# Shaping a nanobody against pimeloyl-ACP methyl ester carboxylesterase

A loop proline is the landmark of this site on pimeloyl-ACP methyl ester carboxylesterase. It offers a binder a rigid, nonpolar ring to lean on and a backbone carbonyl that can accept a hydrogen bond. All structures and outcomes described here are computed, and none is an experimental measurement.

Target sequence: MDDLRSVDVGEVRLAYRVAGDPKSPPLILLHGVGSDGSSWNPVVPGLAREWRVYVPDLRGFGRSDWPGRYSFELMATDLLGFLDALGLDRVVLTGHSMGGVVSYLLALDHPDRVSALVLVETPPPLPQRRPEPQRPDGQDGPLGFDWPVRPAIVGQVNRPDPCWWQRLAEITAPTLVVAGGPASPFSQKEIDAMAARLPAGQLVTIAVGHGVHKEAPEEFVSVVRRFLAGVRPG

Starting nanobody sequence: QWQLVESGGGLVQAGGSLRLSCTASGFTVSMYSVGWYRQTAGNEREWVAFILSDGDTNYADSVKGRFTISRDNAKNTVYLQMNSLKPEDTAVYYCAAYDPWDDDMSWGQGTPVTVSS

Computed backbone of the complex, before any changes:
């Protein structure tokens, strides 16, 4: 595994790791809310055979800056700054859960920067009724994330911008939607509907629940590599 | 503090029925996806059923048509009705609640179920 790196992306500095041949086309892995880039470790070697794989920690997580202000839009702006600072023109974006939302927002606002999307157990932008997270009293040890990120992200999941659902139809990049199946606590019907709304969307189910890349890393790599074999770098 | 307390496990003959209960404290079951897993010795936990916050239910193929998950919001309790039990259903059954934003599970302590021939 490569040493931890960092880069200024505008308002914040992001920590990241990189693997694979520097001449290979770039692919970015974006983690979900409760983890950091290390959650991708089981799949990095398989993807790095053909891709230059970048694995950042998003703002408020892991070794990146904890600025105290959080939204999906701010994280997408950071991701754009990450591409610019590293000289990455067009990339494959792969996002789990929260990271999937960040990924499709970048594809909406900057389609020229995204060659393909992989959306893993990503909540569609449909209203939800998730409870407000409560800060734990007397928690042992430090959190791996900045606490204010949780109510900010839960608020947006519950009340997403209503334009996002309509605008999914504008994403022309090839898109693989990876669903966790009936063992997932996410509505598989809503994930199916999101895949159907994407003009170049494909749906694959790896029936292991929400943590697909952790629970079935070999199948995940196989599915993603097959999808990406149909996508030309560029 | 989230707590999940299972009850209703025991010994039953093949073809029989049991109803497991999971009573939650510290959170409201209707606001989360709550479900059941089971585990046999030397194996990983196996997902059995979920009831989602919107009321939709999902089942593992091995239990479809035999098991029914439900909830009683007034009692803050989730049930697993297990019918037509087979020796293969022998396991420790765990109630679990999942917060997808923390990517974290809260588990009960488990209730053993033994299905004899």
């Amino acid at each position: 595994m490569d040493d931890l790196r960092s880069v200024d992306v505008g308002e914040v500095r992001l920590a990241y790791r990189v693997a694979g041949d520097p001449k290979s086309p770039p692919l970015i892995l974006l983690h979900g809310v409760g983890s950091d880039g290390s959650s991708w470790n089981p799949v990095v070697p398989g993807l790095a055979r053909e891709w230059r794989v970048y694995v950042p920690d998003l703002r408020g997580f892991g070794r990146s800056d904890w600025p105290g202000r959080y939204s999906f839009e701010l994280m997408a702006t950071d991701l754009l700054g990450f591409l610019d600072a590293l000289g990455l023109d067009r990339v494959v974006l792969t996002g789990h859960s929260m990271g999937g939302v960040v990924s499709y927002l970048l594809a909406l606002d900057h389609p020229d920067r995204v060659s393909a999307l992989v959306l893993v157990e990503t909540p569609p932008p449909l209203p939800q009724r998730r409870p407000e997270p409560q800060r734990p009293d007397g928690q042992d040890g430090p959190l791996g994330f900045d606490w204010p990120v949780r109510p900010a992200i839960v608020g947006q999941v519950n009340r997403p911008d209503p334009c996002w659902w309509q605008r999914l139809a504008e994403i022309t990049a090839p898109t693989l939607v990876v669903a966790g199946g009936p063992a997932s606590p996410f509505s598989q019907k809503e994930i199916d509907a999101m895949a159907a709304r994407l003009p170049a969307g494909q749906l694959v189910t790896i029936a292991v629940g929400h943590g697909v890349h952790k629970e079935a890393p070999e199948e995940f790599v196989s599915v993603v590599r097959r999808f990406l074999a149909g996508v030309r770098p560029g | 503090q989230w707590q999940l307390v299972e009850s209703g496990g025991g010994l039953v003959q093949a073809g029989g029925s049991l109803r497991l209960s999971c009573t939650a404290s510290g959170f409201t079951v209707s606001m989360y996806s709550v479900g059941w897993y089971r585990q046999t010795a030397g194996n990983e936990r196996e997902w059995v059923a979920f009831i989602l916050s919107d009321g939709d239910t999902n089942y593992a193929d091995s239990v479809k048509g035999r098991f029914t998950i439900s909830r009683d919001n007034a009692k803050n309790t989730v049930y697993l009705q297990m019918n037509s039990l087979k020796p293969e259903d022998t396991a420790v059954y765990y109630c679990a609640a999942y917060d997808p934003w923390d990517d974290d599970m809260s588990w009960g302590q488990g209730t053993p179920v033994t299905v004899s021939s």

Residues are numbered sequentially along each chain, without an antibody numbering scheme. The proline is target P185, and the starting nanobody surrounds it with S33 from CDR1, L52 from CDR2 and Y98 from CDR3, the three binding loops. Each trial makes substitutions in the parent, the best design so far, and is compared with it.

## Trial 1: S33M and Y98A

Together, S33M in CDR1 and Y98A in CDR3 sharply decrease predicted affinity. In the parent, S33 rests against target P185 and hydrogen-bonds to its backbone, while Y98 contacts target P185 and H210. Methionine lacks the serine hydroxyl, and alanine leaves most of the aromatic ring's space empty. Either loss could matter, but the variant cannot be placed reliably on the target, and the effects are not separated.

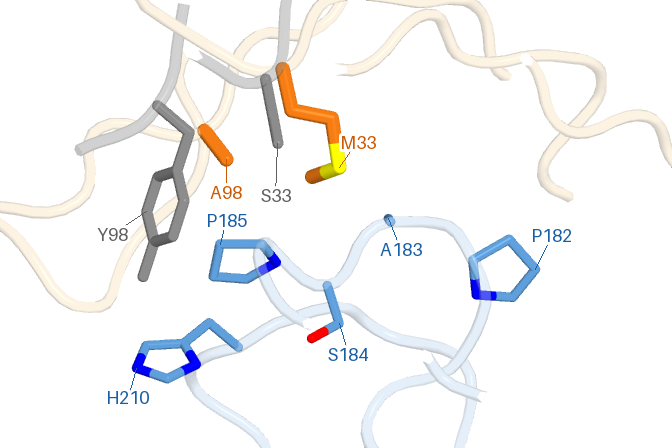
Binder substitutions S33M and Y98A near target P182 to P185 and H210, with old side chains in gray, new ones in orange and target residues in blue. Throughout, dashed lines are the polar contacts of just the one model drawn; the text follows the consensus of the predictions, so the two can differ.

## Trial 2: L52N

L52N in CDR2 is predicted to impair binding severely. The parent's leucine lies against target P185, pairing two nonpolar surfaces. Asparagine is similar in size but polar, and probably makes a poor partner for the proline ring. The modelled complex is too uncertain to show where it settles.

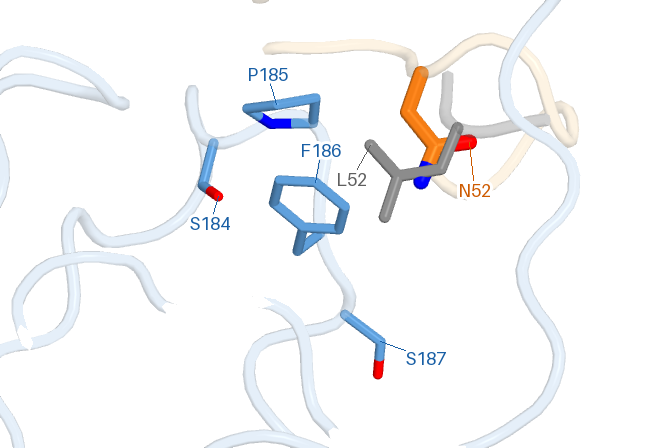
Binder substitution L52N beside target S184, P185, F186 and S187.

## Trial 3: N58L

With N58L in CDR2, predicted affinity is far lower. Binder N58 touches target P182 and hydrogen-bonds to its backbone. Leucine has roughly the same bulk, but its side chain cannot make that bond. No dependable binding geometry emerges, so a need for the amide is an inference.

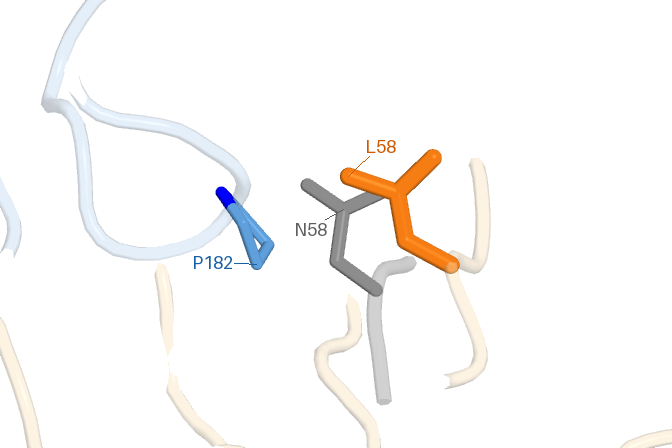
Binder substitution N58L next to target P182.

## Trial 4: Y32V and L52S

The combination of Y32V in CDR1 and L52S in CDR2 underperforms in silico by a wide margin. In the parent, Y32 leans on target P131 and L52 on target P185. Both replacements are smaller and would plausibly cover less of these prolines. The variant's position on the target is unresolved, and neither substitution can be blamed alone.

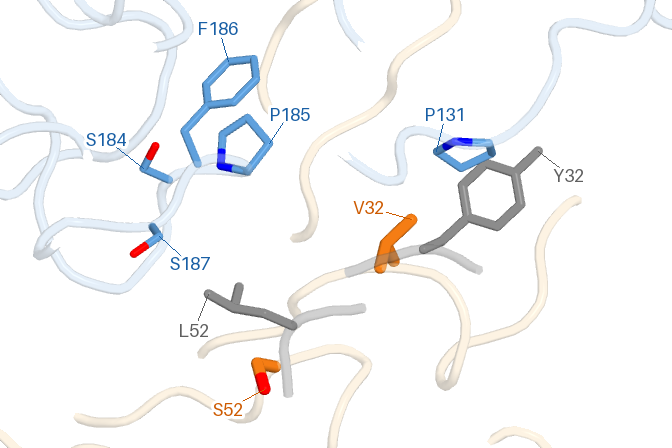
Binder substitutions Y32V and L52S with target P131 and S184 to S187.

## Trial 5: Y98F

Y98F in CDR3 greatly increases predicted affinity. Phenylalanine keeps the tyrosine's contacts with target P185 and H210 and adds target F186. Elsewhere, binder F50 now reaches target P185, and binder L52 reaches target S187.

Only a hydroxyl has been removed, which suggests that a wholly nonpolar ring fits better here and lets the neighboring side chains settle against the loop. This variant becomes the parent.

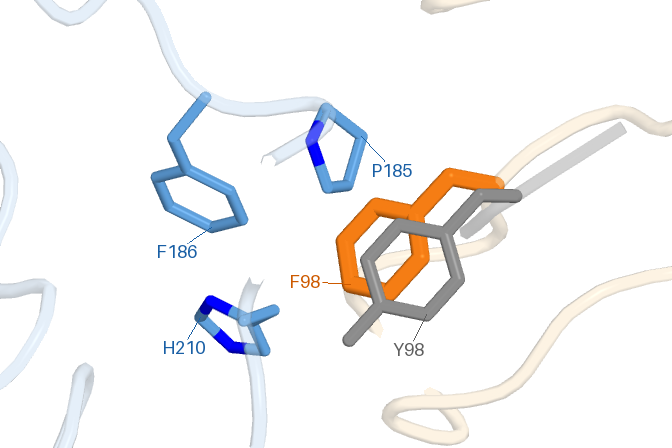
Binder substitution Y98F among target P185, F186 and H210.

## Trial 6: D54F

D54F in CDR2 is expected to reduce affinity substantially. Binder D54 has no persistent contact with the target, and the variant has no trustworthy placement, so contacts do not explain the result. The aspartate may support the shape of the CDR2 turn, or a bulky ring may be hard to accommodate.

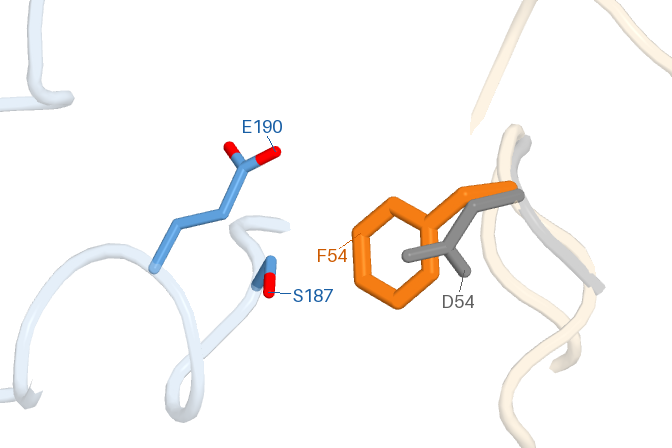
Binder substitution D54F, overlaid on the parent's pose, with target S187 and E190.

## Trial 7: S33G

After S33G in CDR1, predicted affinity decreases steeply. Glycine removes the side chain that touches target P185, including the hydroxyl available to its backbone, and also makes the chain more flexible. Although the new arrangement is uncertain, this single substitution suggests that the small serine does real work in the modelled interface.

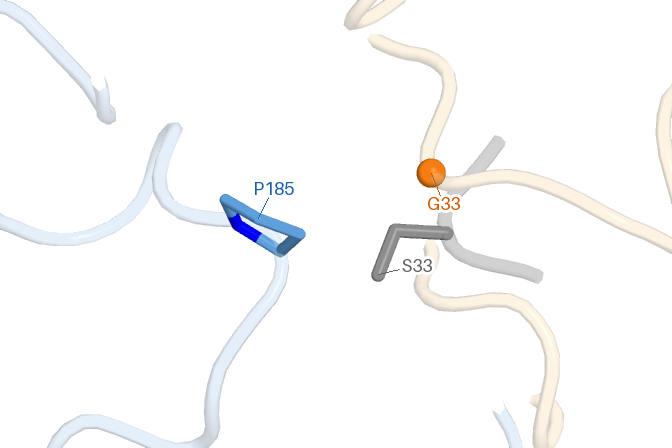
Binder substitution S33G beside target P185.

## Trial 8: S33D and P100Q

Pairing S33D in CDR1 with P100Q in CDR3 is predicted to impair binding heavily. In the parent, S33 bonds to the backbone of target P185, whereas P100 only grazes target V33. A charged aspartate cannot donate a hydrogen bond to a carbonyl, which offers a possible explanation. However, the complex is not modelled with confidence, and the glutamine may also contribute.

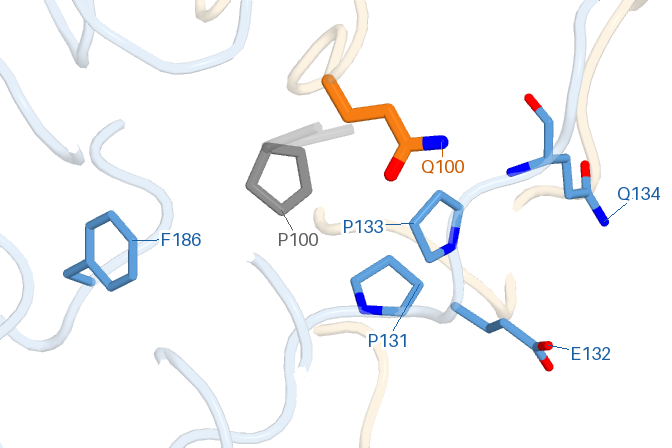
Binder substitution P100Q with target P131 to Q134 and F186.

## Trial 9: P100Y and M105F

P100Y and M105F, both in CDR3, are together expected to enhance affinity. Where the proline made only a glancing contact, Y100 lies against target R130 and F186. Binder F105 brushes target P185, while the methionine had no lasting partner.

The broad tyrosine ring plausibly helps span two target loops, though this trial alone cannot divide the credit. Both substitutions join F98 in the new parent.

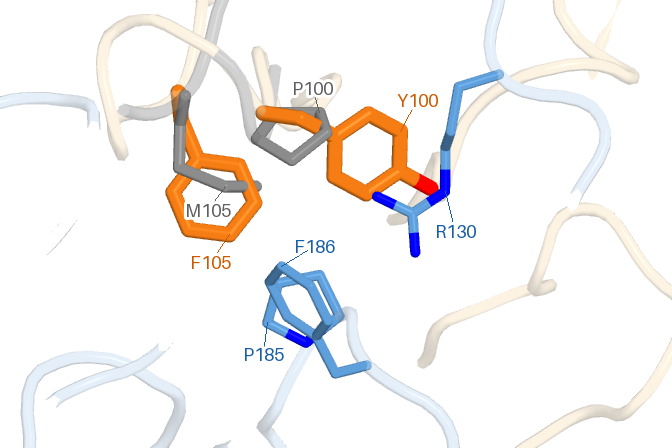
Binder substitutions P100Y and M105F near target R130, P185 and F186.

## Trial 10: F50R

F50R in CDR2 leaves predicted affinity much lower. The phenylalanine lies along target A183, S184 and P185. Arginine exchanges these contacts for hydrogen bonds to the backbone of target P182 and S184, and binder S33 loses its bond to target P185. The new bonds apparently cannot repay the lost packing and the likely cost of burying a charge.

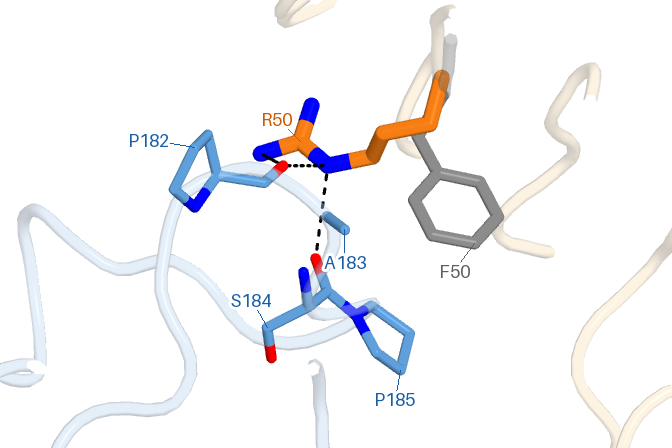
Binder substitution F50R along target P182, A183, S184 and P185.

## Trial 11: M31V and F50H

The variant with M31V in CDR1 and F50H in CDR2 underperforms the parent in silico. Valine retains the methionine's contact with target P131. Histidine keeps target A183 and bonds to the backbone of target P182, but gives up S184 and P185.

Once again, the bond from binder S33 to target P185 disappears. The resemblance to F50R suggests that polarity at position 50 is unhelpful, although a cost from M31V cannot be excluded.

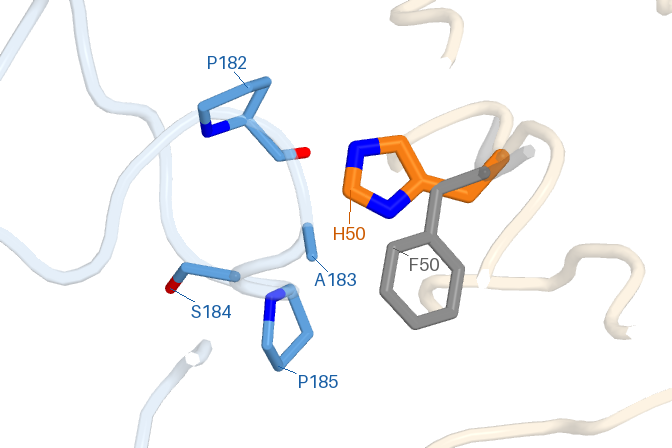
Binder substitution F50H beside target P182 to P185.

## Trial 12: Y100P

Y100P, which restores the CDR3 proline while keeping F105, decreases predicted affinity. The proline touches target R130 and F186, as the tyrosine does, and binder W101 even gains a contact with target V157. The contact partners therefore do not explain the drop, though tyrosine may cover them more fully. This comparison isolates a benefit from Y100, which stays.

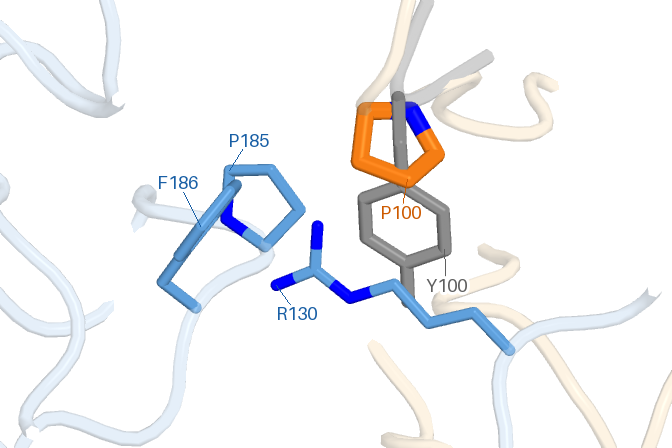
Binder substitution Y100P with target R130, P185 and F186.

## Trial 13: M31L

M31L in CDR1 leaves predicted affinity essentially unchanged. Leucine sits against target P131 just as methionine does, suggesting that either nonpolar side chain can serve. The parent keeps M31.

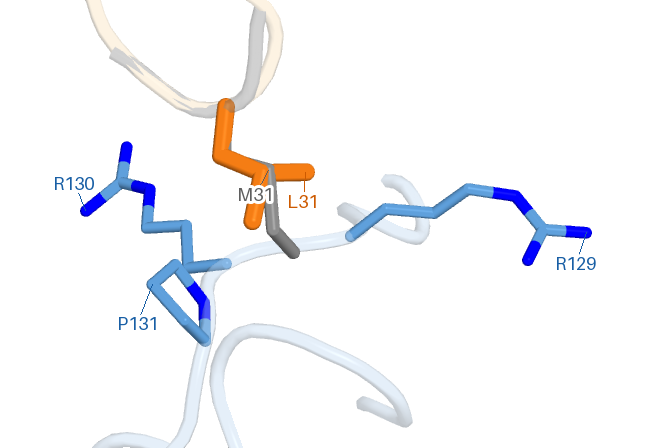
Binder substitution M31L near target R129, R130 and P131.

## Trial 14: N58M

N58M in CDR2 is expected to reduce affinity greatly. Both side chains touch target P182, and the current parent lacks the backbone hydrogen bond that N58 made at the start, so no lost contact accounts for the result. Taken with N58L, it suggests that a compact polar amide suits this spot better than a hydrophobic side chain.

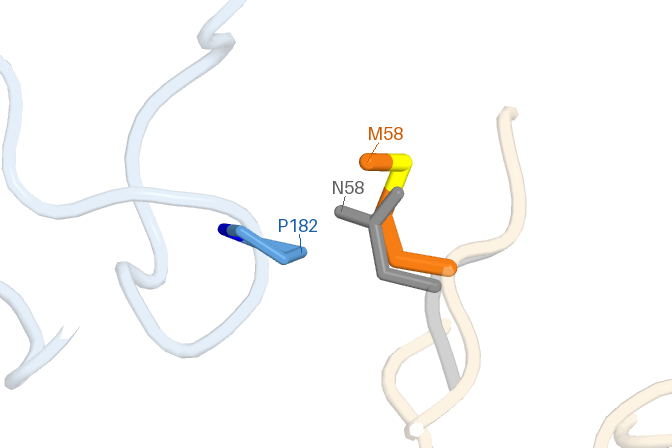
Binder substitution N58M next to target P182.

## Trial 15: F50I

F50I in CDR2 is predicted to improve binding. Isoleucine keeps the contact with target P185 but gives up A183 and S184, while binder N58 regains its hydrogen bond to the backbone of target P182. A smaller side chain that is still nonpolar may cover the proline while leaving its neighbor room to bond. I50 is carried forward.

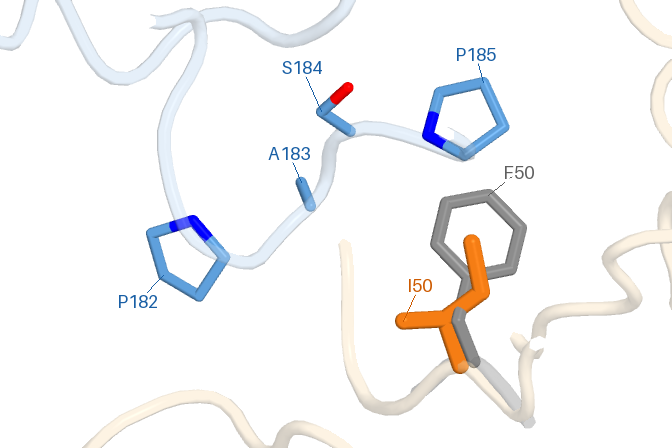
Binder substitution F50I along target P182 to P185.

## The final design

The best design overall is the variant from trial 15, which carries F50I, Y98F, P100Y and M105F. Its predicted affinity is far higher than that of the starting nanobody, and its interface is modelled with confidence.

Final nanobody sequence: QWQLVESGGGLVQAGGSLRLSCTASGFTVSMYSVGWYRQTAGNEREWVAIILSDGDTNYADSVKGRFTISRDNAKNTVYLQMNSLKPEDTAVYYCAAFDYWDDDFSWGQGTPVTVSS

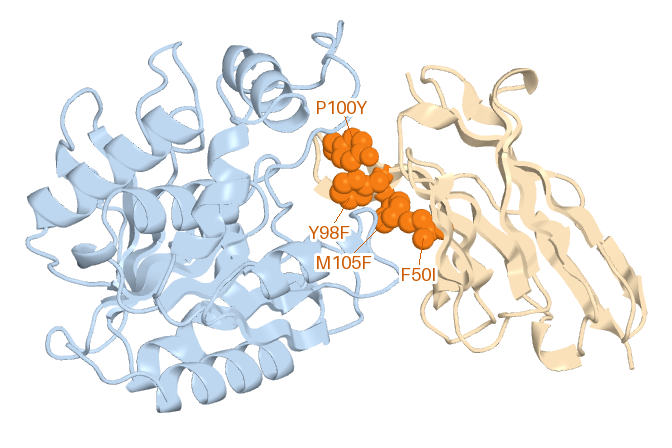
The whole final complex, with the target in pale blue, the binder in pale orange and side chains that differ from the start as orange spheres.

## What this target wants from a binder

The predictions favor a nonpolar collar around target P185, formed by binder I50, L52 and F98. Phenylalanine is preferred to tyrosine at 98, and isoleucine to phenylalanine at 50. Binder F105 also meets the proline, although its own benefit is not established. Small polar side chains complete this core, with binder S33 and N58 bonding to the backbone of target P185 and P182, respectively.

Beside the core, the models favor tyrosine at binder position 100, against target R130, P131 and F186, and accept methionine or leucine at 31. Other contacts appear in the final model without having been tested individually. Binder Y32 meets target P131, framework W47 covers target P182 and A183, and binder W101 lies against target P133, R150 and V154. Binder D56 and D102 form salt bridges with target K189 and R150, respectively, and binder D103 hydrogen-bonds to target H210.

The predictions argue against polar or charged side chains at binder positions 50 and 52, hydrophobic replacements for N58, the loss of S33, and phenylalanine at 54. They favor snug nonpolar contact with the proline that leaves room for hydrogen bonds to the target's backbone.